Biochemist: What surface of the target does the binder cover? The target is a bacterial HTH marR-type domain-containing protein, and the binder is a 71-residue minibinder.

Target: MRRAGKELDLKAQVLKRYQELLKERNEIDGELKGLEIYLKSVGSVKAPRKSRKSTKSTGKKKGSATEMILSVIGKHGDGVSIDQIMKETGLGRQTVNGVLNRMKKEKKVKAVKRGIYVKS

Starting design: SNEEEEDAYEAEEIATEVIQDIIFKISEKQYDAFIKKAIKMYKKLKKAGKLDKFKKYLKELKEELIAEIAA

This is the structural model for those sequences.
């Protein structure tokens, strides 16, 4: 039989590890998709020639970073910091700030506080 | 404490806006250095009551960055 305090510590530990694994999976998925797009665009293998422009126009790298950042912002309805966006997307500070500034001009996001963003 | 953190974010936001047209032409190291200088100067100018000179400073610093890209 366990004391409630020890059981809560175990549940908190398991939850923390689960969340870490989910973040790692999302980062790996993002990298794999980016690498796949890069490898097809480089054309080292002949098959990518068939992919046509229509597929490429929908898979732009800038659009992918924008979608990732918007997804993170949408998950945090109360607002999300630049540091949190960087952590969840794996993007560098330069990229996040550049995209956020652009999206703010396009009125897709707004700063509710300095450094905290929500969807518009 | 909260004000100092908000000042840093404000400086970073203004600095990023000033260099938006070249932001993807510079290295991550150059970007980080520019932002660090911007934060330091923002705090200094705010303490001196001269924040109206902050954007002028950033534009001068941006010209140095552009010269580095051209070199």
């Amino acid at each position: 039989m366990r004391r409630a305090g020890k059981e809560l510590d175990l549940k908190a530990q398991v939850l923390k590890r689960y969340q870490e694994l989910l973040k790692e999976r999302n980062e790996i998925d993002g990298e794999l998709k980016g690498l796949e797009i890069y490898l097809k665009s480089v054309g080292s293998v002949k098959a990518p020639r068939k992919s046509r422009k229509s597929t490429k126009s929908t898979g732009k790298k800038k659009g992918s970073a924008t979608e990732m950042i918007l997804s993170v912002i949408g998950k945090h309805g109360d607002g999300v910091s630049i540091d949190q966006i960087m952590k969840e997307t794996g993007l560098g500070r330069q990229t996040v700030n550049g995209v956020l500034n652009r999206m703010k001009k396009e009125k897709k996001v707004k700063a509710v506080k300095r450094g905290i963003y929500v969807k518009s | 404490s909260n004000e100092e953190e908000e000042d840093a974010y404000e400086a970073e936001e203004i600095a990023t806006e000033v260099i938006q047209d070249i932001i993807f032409k510079i290295s991550e190291k150059q970007y980080d250095a520019f932002i660090k200088k911007a934060i330091k100067m923002y705090k200094k100018l705010k303490k001196a009551g001269k924040l109206d000179k902050f954007k002028k400073y950033l534009k001068e610093l941006k010209e140095e960055l552009i010269a580095e890209i051209a070199a």

Structural biologist: Mainly a polar helical face of the target, running from Arg93 to Lys105, plus a loop carrying Arg114 and Gly115. The binder covers it with its first helix, the following loop and the start of its second helix. Every structure and change in binding here comes from a computational model, not from observation.

Biochemist: What does p.Thr16Val do in the binder's first helix?

Structural biologist: Predicted binding is improved, and this becomes the working design. Thr16 rests against target Asn97, while valine reaches target Asn101 as well. Exchanging a hydroxyl for a methyl keeps the branched shape and probably suits a spot that calls for close packing more than hydrogen bonding.

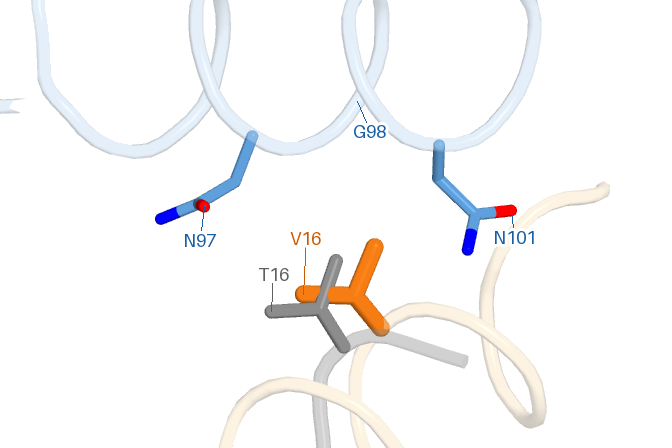
The p.Thr16Val edit beside target Asn97, Gly98 and Asn101, with the old side chain gray, the new one orange and target residues blue. In every panel, a dashed line is a polar contact in that particular model; the text goes by what most predictions agree on, which may be fewer bonds.

Biochemist: And p.Ser27Phe/p.Tyr31His, in the loop and second helix?

Structural biologist: Predicted binding is greatly reduced, so both edits are dropped. In the working design, Ser27 grazes target Gln94, while Tyr31 lies against Gln94 and hydrogen-bonds to target Asn97. The variant has no reliable bound arrangement. Phenylalanine may crowd the loop, or histidine may fall short of Asn97, but this round cannot separate the two.

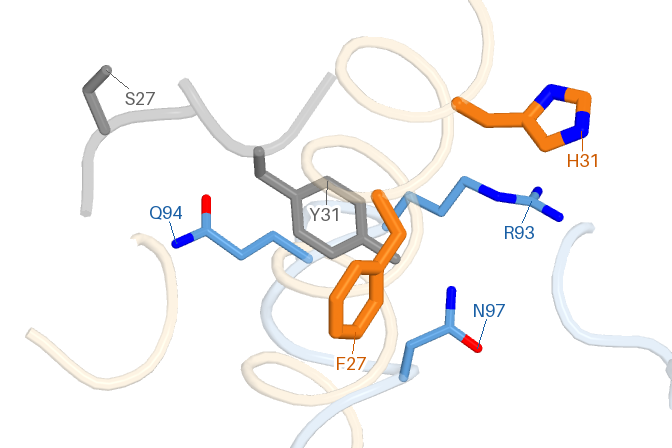
The p.Ser27Phe/p.Tyr31His edits, laid onto the earlier pose, near target Arg93, Gln94 and Asn97.

Biochemist: Back in the first helix, how does p.Glu13Ile fare?

Structural biologist: It sharply reduces predicted binding and is discarded. Glu13 forms a salt bridge with target Lys104, and with isoleucine the model cannot place the binder confidently. A hydrocarbon side chain offers the lysine no opposite charge, which suggests that this pairing helps anchor the helix.

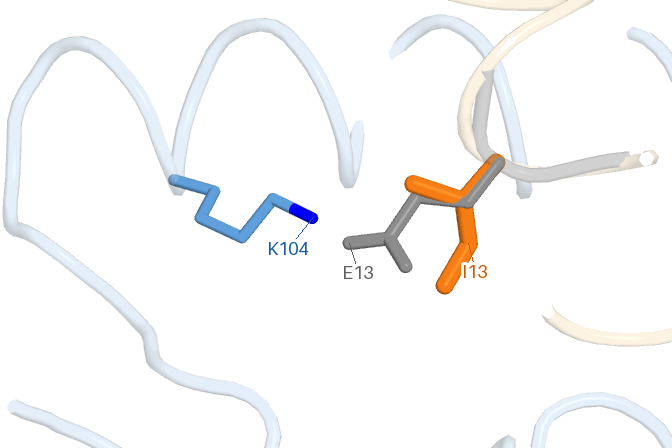
The p.Glu13Ile edit, laid onto the earlier pose, near target Lys104.

Biochemist: What about p.Glu5Gln, near the start of that helix?

Structural biologist: Predicted binding is essentially unchanged, and Glu5 stays. Neither side chain keeps steady contact with the target, so this charge appears to matter little.

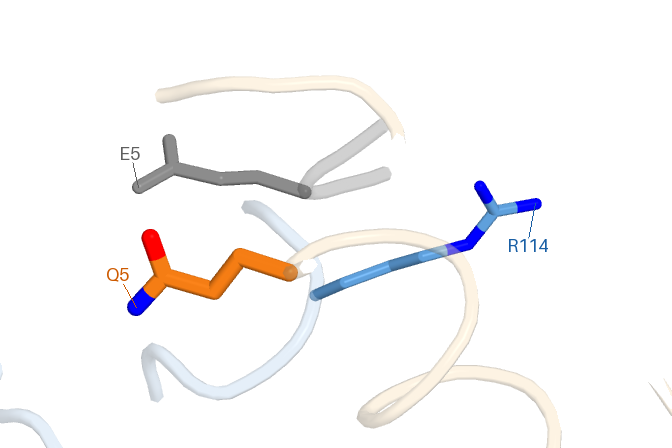
The p.Glu5Gln edit near target Arg114.

Biochemist: How does p.Glu17Asp compare?

Structural biologist: It improves predicted binding and joins the working design. Glu17 only brushes target Asn101 and Lys105, whereas aspartate makes a salt bridge with Lys105. The charge is the same, so the likely advantage is geometric: a side chain one methylene shorter holds its carboxylate where the lysine can meet it.

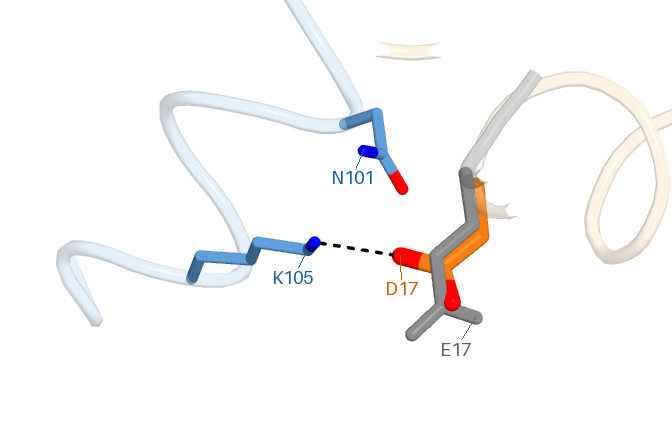
The p.Glu17Asp edit beside target Asn101 and Lys105.

Biochemist: What happens with p.Ser27Glu in the loop?

Structural biologist: Predicted binding is heavily reduced, and serine is retained. Ser27 hardly touches target Gln94, yet the glutamate variant has no dependable placement. The contacts don't explain that. Both replacements tried here are larger than serine, so the loop may need a small residue to hold its shape.

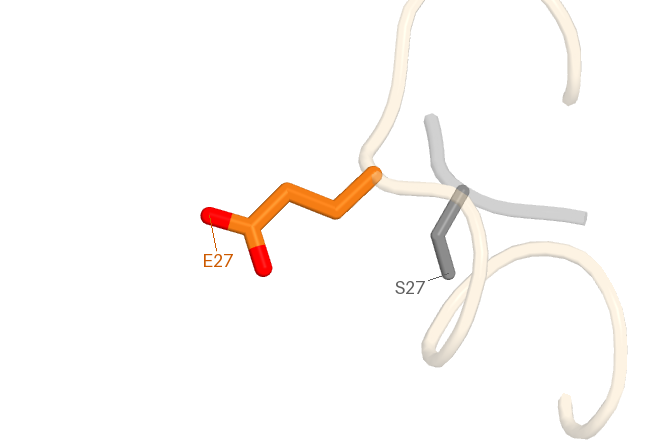
The p.Ser27Glu edit, laid onto the earlier pose.

Biochemist: And p.Lys56Ala, in the binder's third helix?

Structural biologist: That leaves predicted binding about the same, and it is not adopted. Position 56 makes no lasting contact with the target as either lysine or alanine.

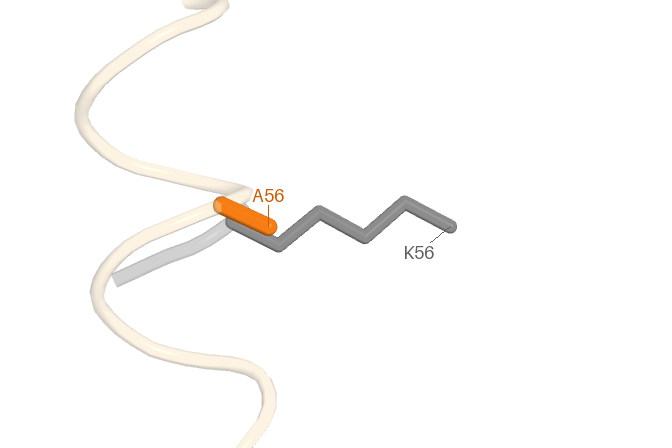
The p.Lys56Ala edit in close-up.

Biochemist: What comes of p.Asn2Pro/p.Gln20Asp?

Structural biologist: Predicted binding is improved, and both edits are carried forward. Position 2, at the tip of the first helix, stays clear of the target before and after. In the loop, Gln20 leans on target Asn101 and hydrogen-bonds to it and to the backbone of target Gly98. Aspartate gives up the packing and the backbone bond, keeps a hydrogen bond to Asn101 and adds a salt bridge to target Lys105. Binder Asp17 also gains a hydrogen bond to Asn101.

The added negative charge beside a lysine is a plausible explanation. But proline can favor the start of a helix, and neither edit is tested alone.

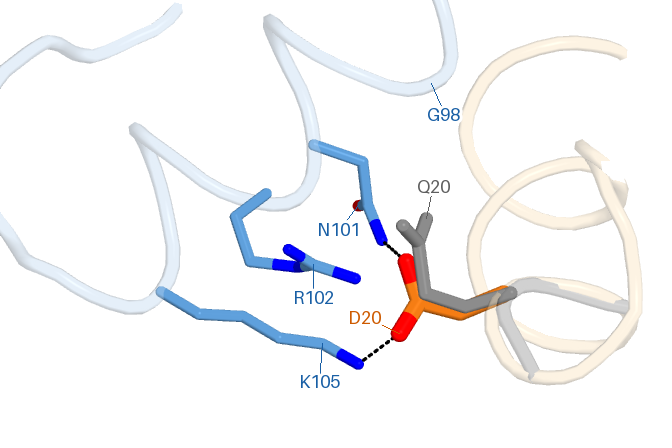
The p.Gln20Asp edit beside target Gly98, Asn101, Arg102 and Lys105.

Biochemist: Where does p.Tyr9Gln/p.Val16Leu take the first helix?

Structural biologist: Predicted binding is much reduced, so the working design stands. Tyr9 lies across target Arg114 and Gly115, but glutamine retains only Arg114. Val16 contacts target Asn97 and Asn101, but leucine retains only Asn97. Elsewhere, binder Glu6 stops packing against Arg114, and binder Glu12 against target Arg93. Losing a flat ring or adding bulk at position 16 could each unseat the helix, and their shares are unknown.

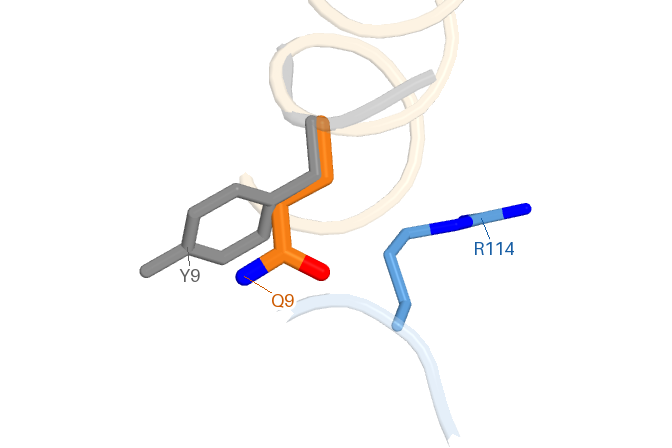
The p.Tyr9Gln edit near target Arg114, with the old binder laid onto the new pose.

Biochemist: What about p.Glu28Ser in the second helix?

Structural biologist: There is no real change in predicted binding, and Glu28 remains. Both residues just skim target Gln94, so length and charge seem unimportant at this edge.

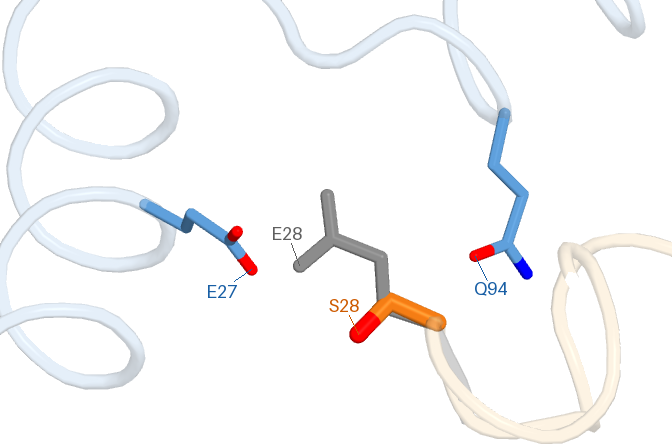
The p.Glu28Ser edit near target Glu27 and Gln94, with the old binder laid onto the new pose.

Biochemist: And p.Lys29Ala/p.Ile69Leu, in the second and third helices?

Structural biologist: Predicted binding is practically unchanged, and neither edit is kept. These positions have no persistent contact with the target, with the old side chains or the new.

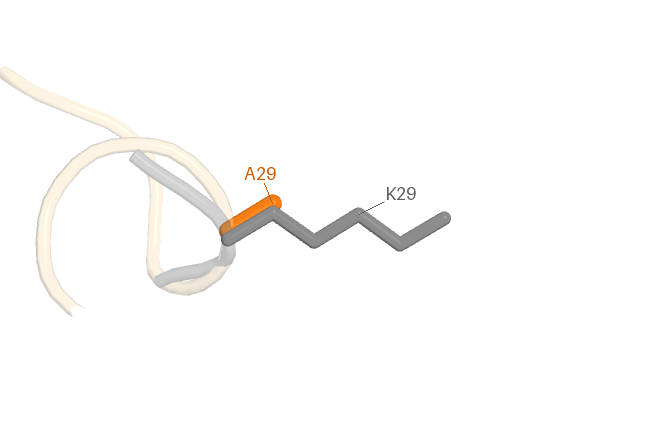
The p.Lys29Ala edit in close-up.

Biochemist: How does p.Glu12Gln/p.Ile23Val turn out?

Structural biologist: The pair strongly reduces predicted binding and is set aside. Glu12, in the first helix, lies along target Arg93, forms a salt bridge with it and hydrogen-bonds to target Asn97. Neutral glutamine scarcely reaches either. In the loop, valine preserves Ile23's backbone hydrogen bond to target Gln94 and its packing against target Gly98. Binder Asp17 also loses its hydrogen bond to target Asn101. The contacts point toward the missing charge at position 12, though a contribution from valine cannot be excluded.

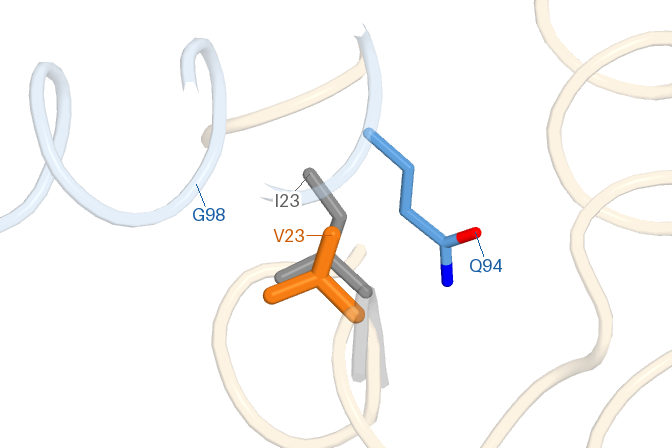
The p.Ile23Val edit beside target Gln94 and Gly98.

Biochemist: What does p.Glu13Asp/p.Tyr31Leu give?

Structural biologist: A large reduction in predicted binding, so it goes no further. The working design pairs Glu13 with target Lys104 and Tyr31 with target Gln94 and Asn97, while the variant yields no trustworthy complex. Aspartate might be too short for the lysine, and leucine has no hydroxyl to offer Asn97. Either could be enough.

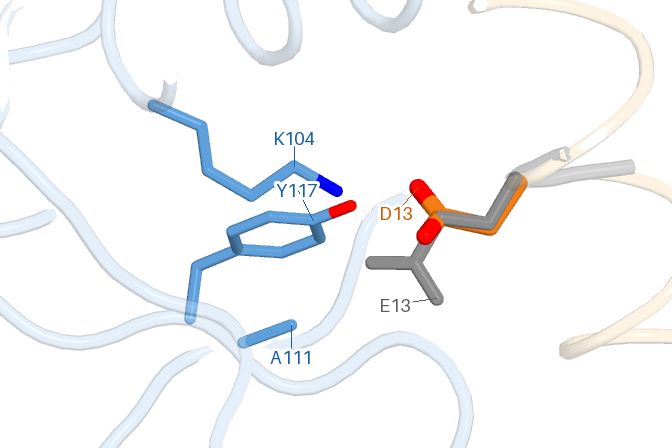
The p.Glu13Asp edit, laid onto the earlier pose, near target Lys104, Ala111 and Tyr117.

Biochemist: And p.Tyr31Thr by itself?

Structural biologist: Predicted binding is greatly reduced, and tyrosine stays. Its packing on target Gln94 and hydrogen bond to target Asn97 give way to an uncertain placement of the whole binder. Threonine has a hydroxyl too, but probably holds it too near the backbone to substitute.

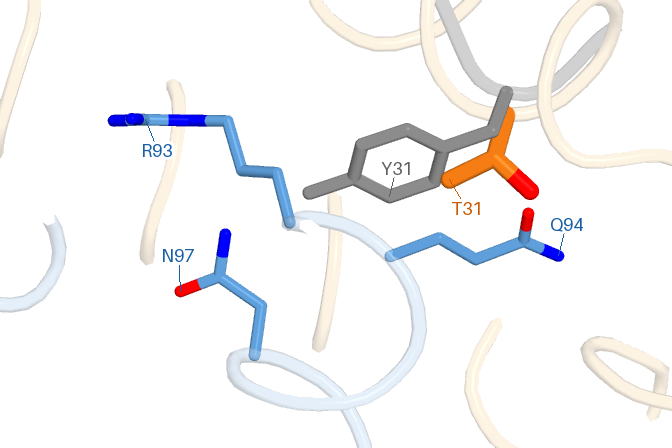
The p.Tyr31Thr edit, laid onto the earlier pose, near target Arg93, Gln94 and Asn97.

Biochemist: What is the effect of p.Glu5Asp?

Structural biologist: Predicted binding is more or less unchanged, so the edit is left out. Like glutamate and glutamine here, aspartate finds no steady partner on the target.

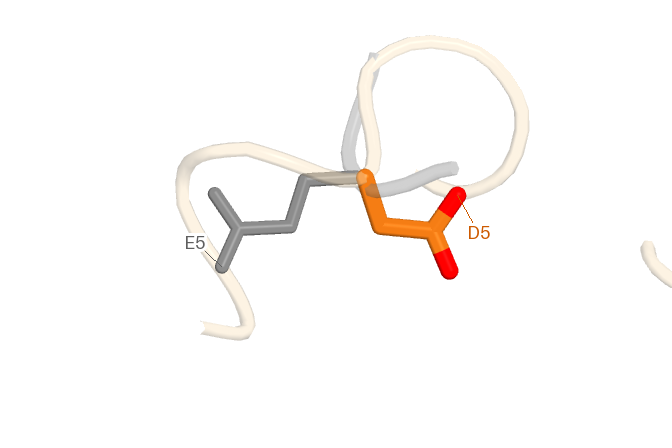
The p.Glu5Asp edit, with the old binder laid onto the new pose.

Biochemist: How about p.Lys29Ala alone?

Structural biologist: It leaves predicted binding effectively unchanged, and Lys29 remains. Neither residue engages the target, in keeping with the earlier paired round.

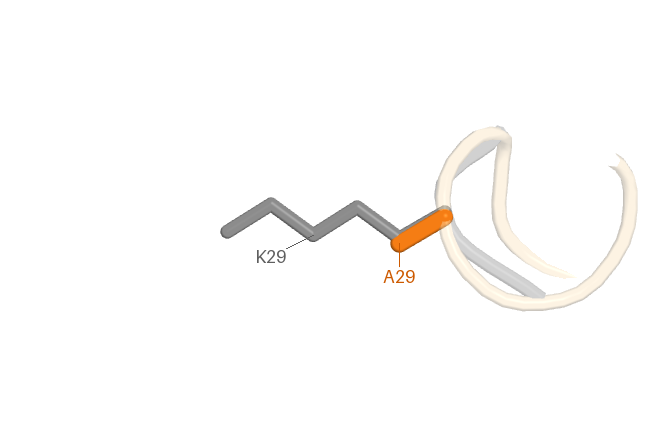
The p.Lys29Ala edit, with the old binder laid onto the new pose.

Biochemist: And p.Tyr31Leu alone?

Structural biologist: Predicted binding is sharply reduced, and the edit is dropped. Without tyrosine's contacts to target Gln94 and Asn97, no convincing complex emerges, so hydrophobic bulk seems insufficient. Leucine could thus account for the earlier paired result, leaving the effect of aspartate at position 13 unresolved.

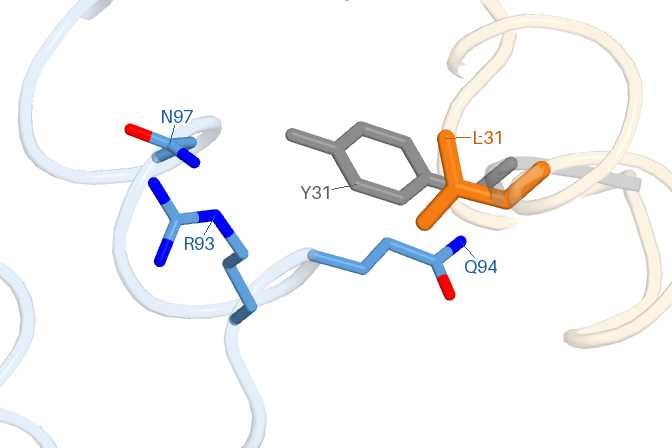
The p.Tyr31Leu edit, laid onto the earlier pose, near target Arg93, Gln94 and Asn97.

Biochemist: What does p.Tyr31Ser do?

Structural biologist: It reduces predicted binding by a wide margin and is not taken up. The binder shifts, and serine merely grazes target Thr95 in place of tyrosine's contacts with target Gln94 and Asn97. Binder Glu28 settles against target Gly92, while binder Glu6 and Glu12 lose their packing on target Arg114 and Arg93. Taken together, the replacements suggest that tyrosine's long ring and terminal hydroxyl help position the entire binder.

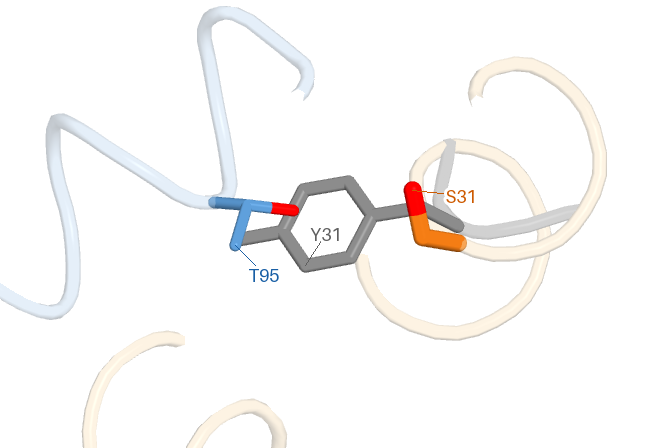
The p.Tyr31Ser edit near target Thr95, with the old binder laid onto the new pose.

Biochemist: Which design comes out best overall?

Structural biologist: The one carrying p.Asn2Pro/p.Thr16Val/p.Glu17Asp/p.Gln20Asp. Its predicted binding is greatly improved over the start, and its interface is modelled with confidence.

Final design: SPEEEEDAYEAEEIAVDVIDDIIFKISEKQYDAFIKKAIKMYKKLKKAGKLDKFKKYLKELKEELIAEIAA

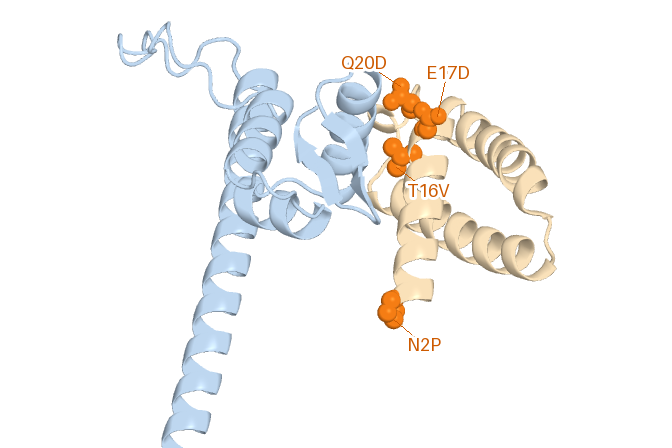
The whole final complex, with the target pale blue, the binder pale orange and the side chains that differ from the start as orange spheres.

Biochemist: So what does this target want from a binder?

Structural biologist: The predictions favor acidic side chains placed to meet its basic ones: binder Glu12 at target Arg93, Glu13 at target Lys104, and Asp17 and Asp20 at target Lys105 and Asn101. Between them, they favor a compact valine at binder position 16, against target Asn97 and Asn101.

Tyrosines flank this stretch, with binder Tyr9 joining Glu6 on the target's Arg114 loop and binder Tyr31 spanning target Gln94 and Asn97. In the binder's loop, the backbones of Ile23 and Ile26 hydrogen-bond to Gln94, and Phe24 covers target Gly98 and Val99. The support for Tyr9, Glu12 and Asp20 comes from paired edits, so it is less certain.

The predictions argue against replacing the binder's Tyr31, making position 13 hydrophobic or enlarging Ser27, and they show little gain from the edits tried at peripheral positions 5, 28, 29, 56 and 69.